Student: The target is 5-formyltetrahydrofolate cyclo-ligase from Pseudomonadota.

Target sequence: MLDKPQLRRTLKERRRAIDHATRLAWDDRIGARVLAWWHARPGTTLGVYWPLAGEPDLRPAYAELADAGVRLALPVVLARDTALGFAEWVPGEPTVADSLGVAVPAELRMVDRPDALLVPCLGFDARGYRLGYGGGFYDRTLALEPRPRTLGIAYSCQLAEFEIGEYDIPLDQIITEVE

Starting binder: SLALLEELLDEFEKNPTKENFEKLREAALKAAEEIPGKAGRSLEAAAKELDFEKDENIADTIENVIQWVKEQ

Folding the sequences together gives this model.
């Protein structure tokens, strides 16, 4: 089994290898699956993510959800090694990059942890465990009660095997451009 | 200057030494001076907060900020 830093580099390279036209088509498919997932069991507020380099860009789906009246929130890093906070975000509002390079709303309107989250995955396994970027922010967030309903977001090429930590929490479901 | 920053980012990813970190951070600060508005300020803030000894995700941070800047 590759060590996690080497695996993360490999998975980033796989994402980088996806050509732009294919990425646009795959992002559209994933967005449609997110919309179907939400509408099958709508909540009040959906925690989404701003796409980092190489992540599926679901912002068209976010705009569609917001147009339908769904309240969206972006994760906010409050401190190293802590659970994420969340700030309400309306598509089109200005963002700024925080000290970790994560886009957050320029004016923070903090909200309680959403009851449903989209969770970007650098890697995932067949059991629903996620490999993140190493900060542990989502794992710490998902350790808190009540636990949000989760939908993991990845490309199919990011399926991998890796060691699961004692406190890692599997996601409820992971979707890709395939399924 | 953004092009130089991206080149030095690639170099740091391949060979993450303190020397390459210092080149990367300086290039990010120089690029920030040339980029107007909040985009430049965000890049400057990220570059100033990086610590070679403590931060494990330096390359990811700079790459993510560059991507955000390009979208502004």
């Amino acid at each position: 089994m590759l060590d996690k830093p080497q695996l993360r580099r490999t998975l980033k390279e796989r994402r980088r290898a996806i050509d732009h036209a294919t990425r646009l088509a795959w992002d559209d498919r994933i967005g449609a699956r997110v919309l179907a997932w939400w509408h099958a069991r709508p909540g009040t507020t959906l925690g989404v993510y701003w796409p980092l380099a190489g992540e599926p860009d679901l912002r068209p789906a976010y705009a569609e959800l917001a147009d339908a009246g769904v309240r969206l929130a972006l994760p906010v890093v409050l401190a190293r090694d802590t659970a994420l906070g969340f700030a309400e975000w309306v598509p089109g509002e200005p963002t700024v990059a925080d000290s970790l390079g994560v886009a957050v709303p320029a004016e923070l309107r903090m909200v309680d942890r959403p009851d449903a989250l989209l969770v970007p995955c650098l890697g995932f396994d067949a059991r629903g465990y996620r490999l993140g970027y190493g900060g542990g922010f989502y794992d710490r967030t998902l350790a808190l009660e009540p636990r949000p309903r989760t939908l993991g977001i990845a490309y199919s090429c990011q399926l991998a095997e890796f060691e699961i930590g004692e406190y890692d929490i599997p996601l409820d479901q992971i979707i890709t451009e395939v399924e | 200057s953004l092009a130089l920053l991206e080149e030095l980012l690639d170099e740091f990813e391949k060979n993450p030494t303190k020397e390459n970190f210092e080149k990367l951070r300086e290039a990010a600060l120089k690029a920030a001076e040339e980029i107007p508005g909040k985009a430049g300020r965000s890049l400057e803030a990220a570059a100033k907060e990086l610590d070679f000894e403590k931060d494990e995700n330096i390359a990811d941070t700079i790459e993510n900020v560059i991507q955000w800047v390009k979208e502004q």

Tutor: All structures and binding effects here are computed, not measured, and may be mistaken.

Student: What does Trp68→Phe/Glu71→Asp do in the binder's fourth helix?

Tutor: Predicted affinity increases, making this variant the parent for further edits. Phe68 gives up tryptophan's hydrogen bond to target Thr95, but keeps the packing against Thr95, Val96 and Ala97 and adds Ala103. Asp71 retains the salt bridge to target Arg59 and gains packing and a hydrogen bond with Trp50. Either edit could be responsible.

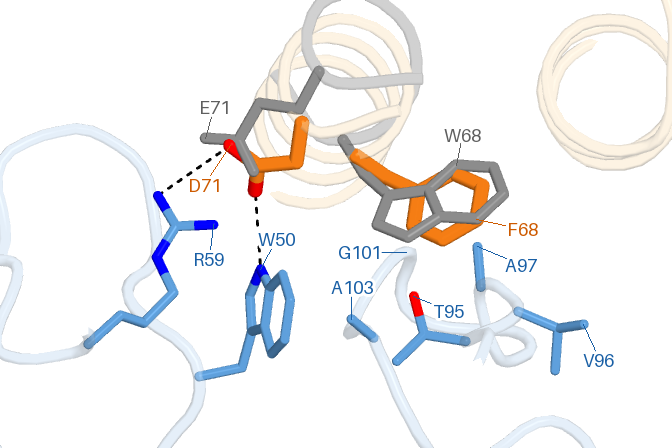
Trp68→Phe/Glu71→Asp, with old side chains gray, new ones orange, and target residues, including Trp50, Arg59 and Thr95, blue. Only one of the repeated predictions is pictured each time, with dashes for its possible hydrogen bonds; only those that persist from model to model count as bonds in the text.

Student: And Ala46→Asn, in the third helix?

Tutor: It ranks better and is kept. Alanine makes no lasting target contact, whereas asparagine hydrogen-bonds to the backbone of target Asp98 and Gly101. Its amide probably gives this helix a polar anchor.

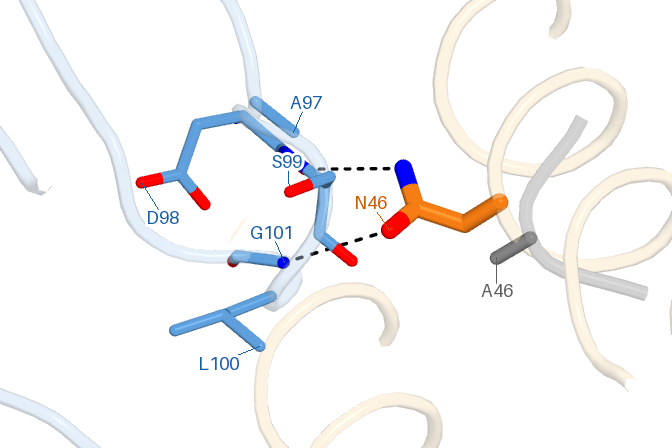
Ala46→Asn beside the target stretch from Ala97 to Gly101.

Student: What about Glu13→Asp/Asp71→Gly, in the first and fourth helices?

Tutor: Predicted affinity decreases sharply, so the parent stays. Asp13 preserves the salt bridge to target Arg16, but Gly71 has no side chain to reach target Trp50 or Arg59. That loss seems the likelier cause, and glycine may also loosen the helix.

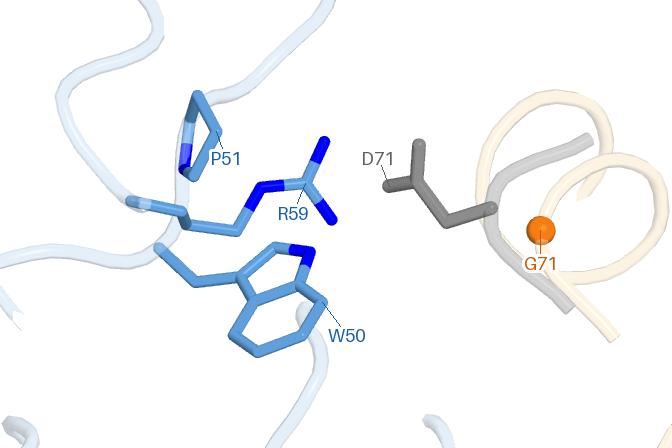
Asp71→Gly with target Trp50, Pro51 and Arg59.

Student: How does Glu63→Gly/Phe68→Leu fare, both in the fourth helix?

Tutor: It ranks far worse and is dropped. In the parent, Glu63 pairs with target Arg16 and rests against Ala53, while Phe68 covers the patch around target Val96. The variant cannot be placed reliably on the target, so blaming the missing charge or ring is only an inference.

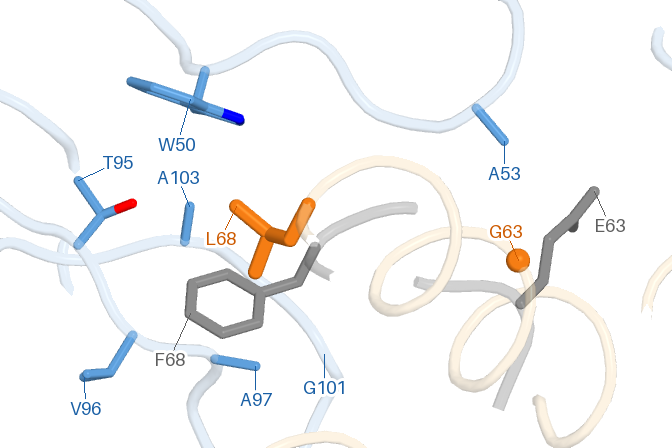
Glu63→Gly/Phe68→Leu with target residues including Ala53, Val96 and Ala103.

Student: Suppose that helix gets Asp60→Asn/Glu63→Gln?

Tutor: Predicted affinity decreases, and the parent stands. Asn60 makes a hydrogen bond to target Lys12 in place of a salt bridge. Gln63 still touches target Ala53, but both it and binder Glu13 lose their salt bridges to target Arg16. These basic residues appear to prefer charged partners to similarly shaped amides.

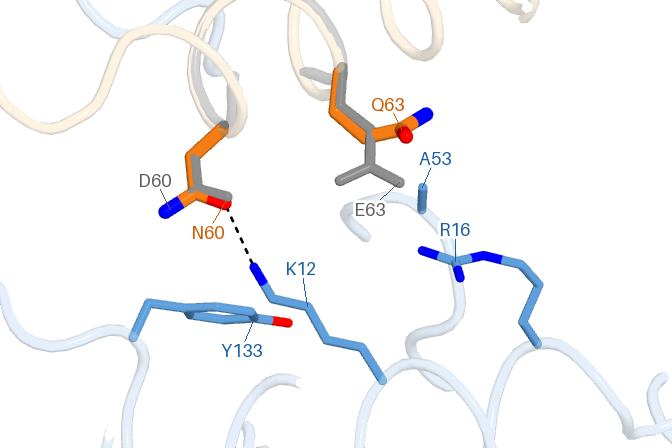
Asp60→Asn/Glu63→Gln with target Lys12, Arg16 and Ala53.

Student: What comes of Glu63→Trp/Phe68→Tyr?

Tutor: The variant ranks far worse and is set aside. Its modelled placement is too uncertain to read contacts from. Tryptophan removes the acid facing target Arg16, and tyrosine adds a hydroxyl to a ring that sat on a largely nonpolar patch; either might be unwelcome.

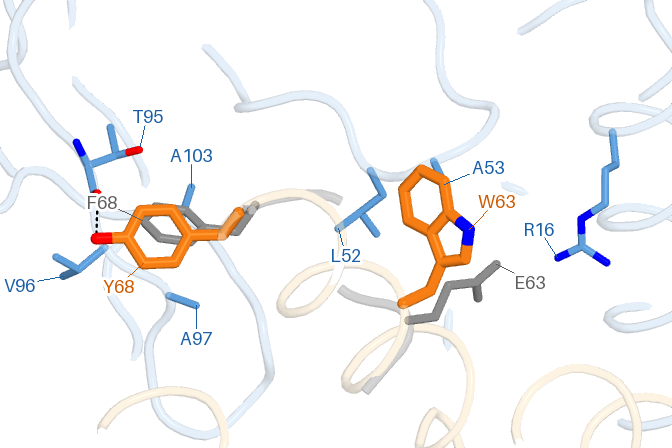
Glu63→Trp/Phe68→Tyr with target residues including Arg16, Ala53 and Val96.

Student: And Asn46→Met by itself?

Tutor: There is a large decrease in predicted affinity, so Asn46 remains. Methionine's side chain cannot replace the hydrogen bonds to the backbone of target Asp98 and Gly101, and finds no stable contact instead. Binder Glu13 also loses its salt bridge to target Arg16. Position 46 seems to need hydrogen bonding more than bulk.

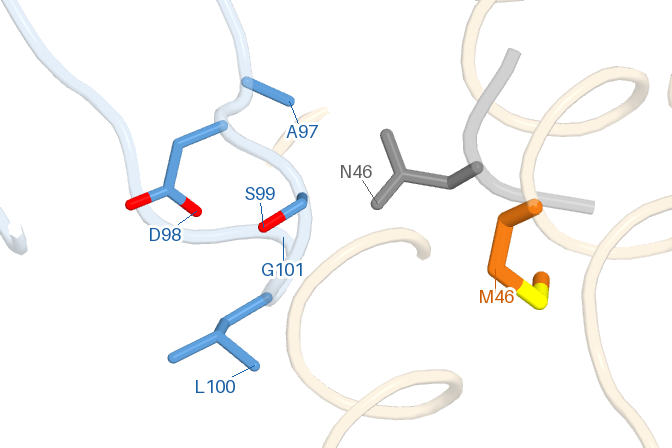
Asn46→Met beside target Asp98, Ser99 and Gly101.

Student: What about Ser42→Arg/Asn57→Asp/Thr61→Ile, in the third helix, a loop and the fourth helix?

Tutor: This ranks better and becomes the parent. Where serine only grazed target Ala97, Arg42 lies along Ala97, Asp98 and Ser99. Asp57 gains a salt bridge to target Arg80, and Ile61 meets target Leu100 as threonine did, but with a more hydrophobic surface. Meanwhile, binder Asn46 shifts its hydrogen bonding to the backbone of target Ser99. No single edit can take the credit.

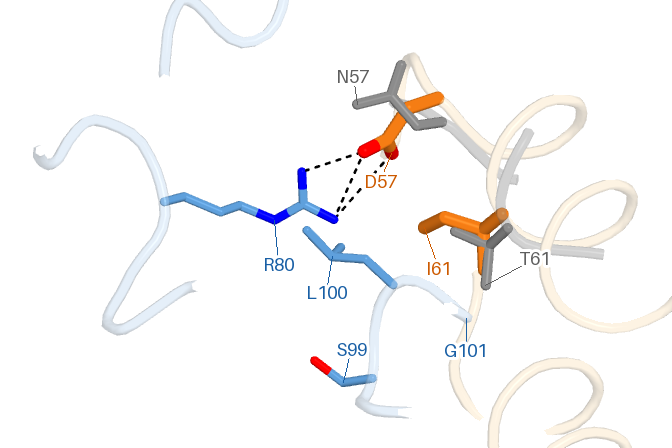
Asn57→Asp/Thr61→Ile with target residues including Arg80 and Leu100.

Student: What happens with Asp71→Glu?

Tutor: Predicted affinity is essentially unchanged, and Asp71 stays. Glutamate keeps the hydrogen bond to target Trp50 and the salt bridge to Arg59, though not the packing against Trp50. Either acid seems to serve, which hints that Phe68 mattered more in the first variant.

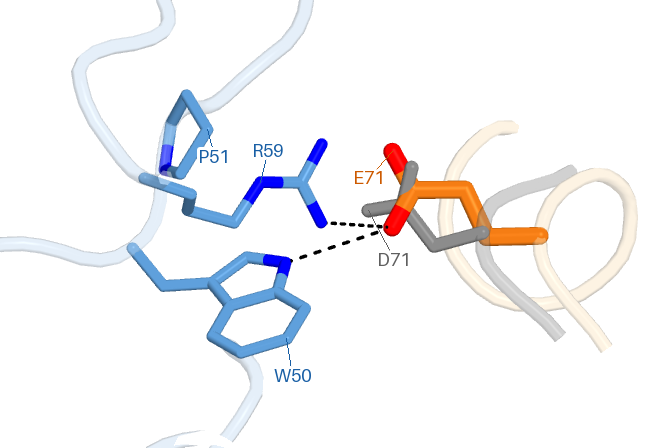
Asp71→Glu with target Trp50, Pro51 and Arg59.

Student: How about Asn46→Ile/Asn64→Ile, in the third and fourth helices?

Tutor: It ranks far worse and is discarded. In the parent, these asparagines hydrogen-bond to the backbone of target Ser99 and Leu100 respectively, and Asn64 also nestles against target Leu52 and Gly101. Isoleucine side chains cannot make such bonds, a plausible cause, although the variant has no dependable modelled complex.

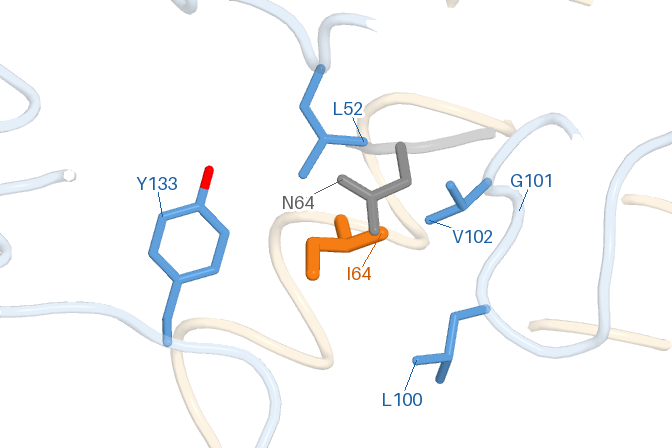
Asn64→Ile among target residues including Leu52, Leu100 and Gly101.

Student: And Asp55→Trp, in the loop before the fourth helix?

Tutor: Predicted affinity decreases greatly, leaving the parent in place. Asp55 only brushes target Arg80, and tryptophan finds no steady partner. Elsewhere, binder Asp57 loses its salt bridge to Arg80, and binder Asn46 its bond to target Ser99. New links, from binder Glu56 to target Arg9 and binder Gln72 to target Thr95, suggest that the binder shifts into a less favorable position.

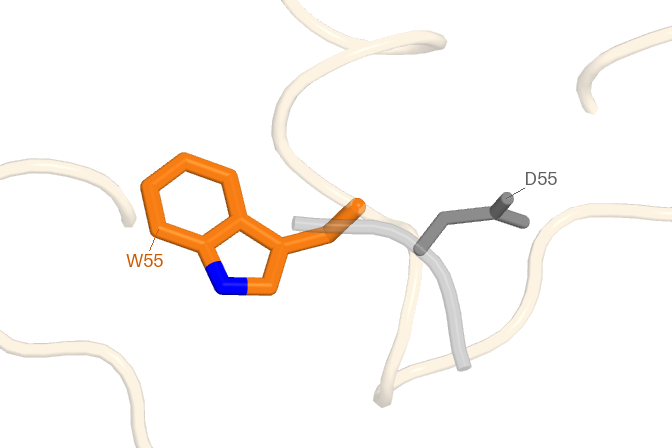
Asp55→Trp, with the old binder laid onto the new pose and no target residue near enough to draw.

Student: What does Ala28→Leu/Val65→Met do, in the second and fourth helices?

Tutor: Predicted affinity increases, and both edits carry forward. Met65 settles against target Gly101, which valine hardly reached; a longer side chain may fill the space beside glycine. Binder Arg42 moves to target Val96, and binder Asn46 gains bonds to the backbone of target Ala97 and Asp98. Position 28 has no steady target contact either way, so any contribution is probably indirect.

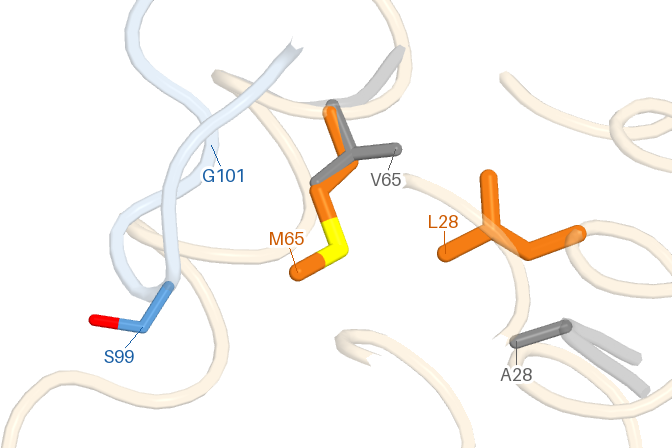
Ala28→Leu/Val65→Met with target Ser99 and Gly101.

Student: What about Phe68→Val alone?

Tutor: That ranks far worse, so Phe68 is retained. Valine touches target Ala97 but no longer Thr95, Val96 or Ala103, and binder Gln67 loses contact with target Ala53. Valine is apparently too small to span this patch.

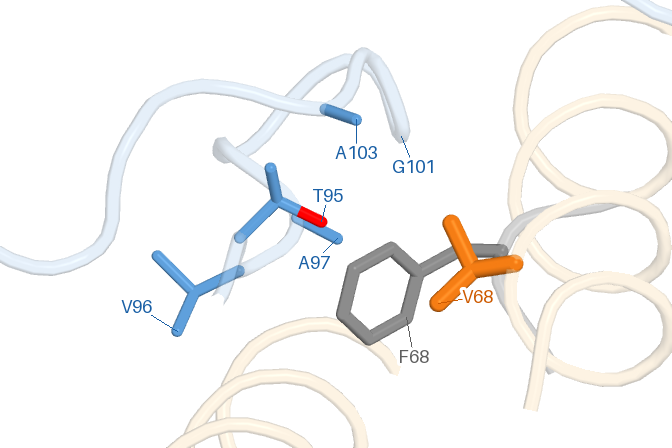
Phe68→Val with target Thr95, Val96, Ala97 and Ala103.

Student: And Glu6→Asp/Phe52→Arg, in the first helix and a loop?

Tutor: The variant ranks about level with the parent, which is kept. Neither position engages the target consistently before or after, which fits that result.

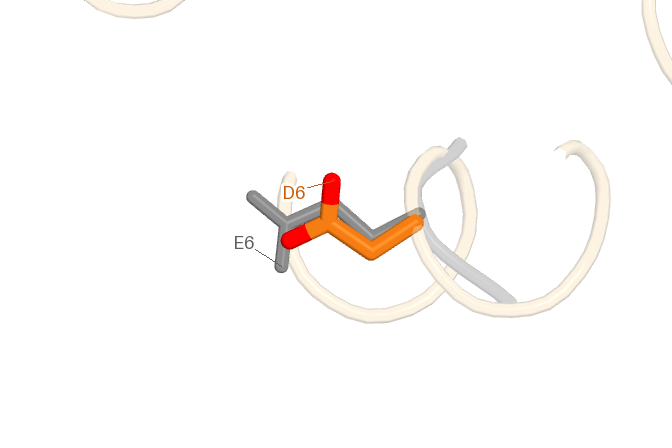
Glu6→Asp, with no target residue close enough to show.

Student: How does Arg42→Tyr/Gln67→Phe fare, in the third and fourth helices?

Tutor: Predicted affinity decreases, and neither edit is adopted. Tyr42 trades contact with target Val96 for packing against Ala97 and a hydrogen bond to the Asp98 backbone. Phe67 touches target Leu52 and Ala53 as glutamine did. Binder Asp55 gains a salt bridge to target Arg80, but binder Asn46 and Asn64 lose hydrogen bonds to the target backbone, which may outweigh the gains.

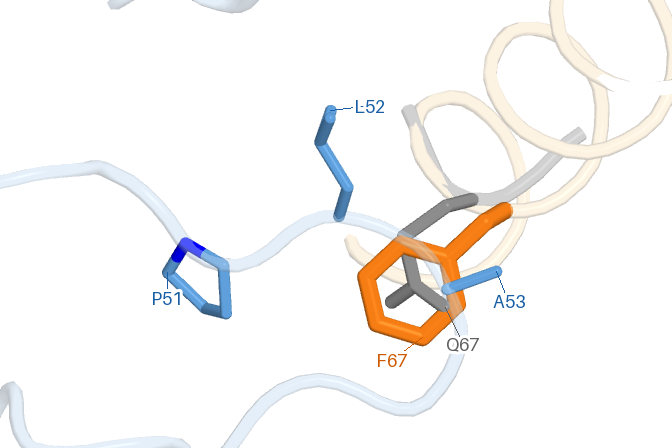
Gln67→Phe with target Pro51, Leu52 and Ala53.

Student: Which design is best overall?

Tutor: The one carrying Ala28→Leu/Ser42→Arg/Ala46→Asn/Asn57→Asp/Thr61→Ile/Val65→Met/Trp68→Phe/Glu71→Asp. It ranks far better than the start, and its interface is predicted with confidence.

Its sequence: SLALLEELLDEFEKNPTKENFEKLREALLKAAEEIPGKAGRRLEANAKELDFEKDEDIADIIENMIQFVKDQ

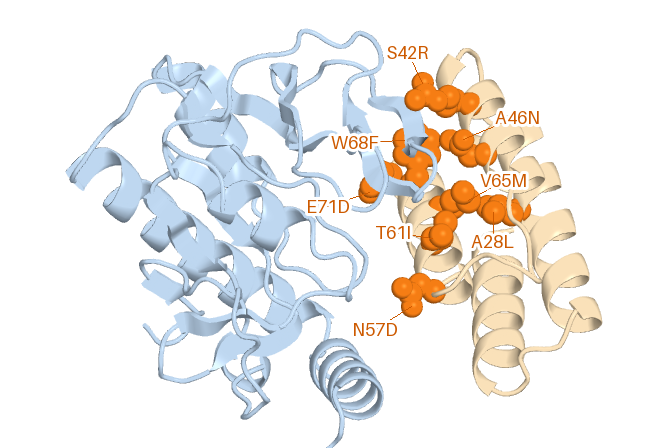
The final complex, with the target pale blue, the binder pale orange and side chains that differ from the start as orange spheres.

Student: So what does this target want from a binder?

Tutor: The predictions favor an interface carried mainly by the fourth helix. Binder Phe68 spreads its ring over target Thr95, Val96, Ala97 and Ala103. Nonpolar Ile61 and Met65 meet target Leu100 and Gly101, and Gln67 lies against target Leu52 and Ala53. Acids at binder positions 60, 63 and 71 pair with target Lys12, Arg16 and Arg59, with either Asp or Glu serving at 71. The amides of binder Asn46 and Asn64 bond to the target backbone between Ala97 and Leu100.

The evidence is cleanest for Asn46 and Phe68, since most other positions change only in combination. The predictions argue against shrinking Phe68, swapping those asparagines for hydrophobic residues, neutralizing the fourth helix's acids, or putting tryptophan at loop position 55.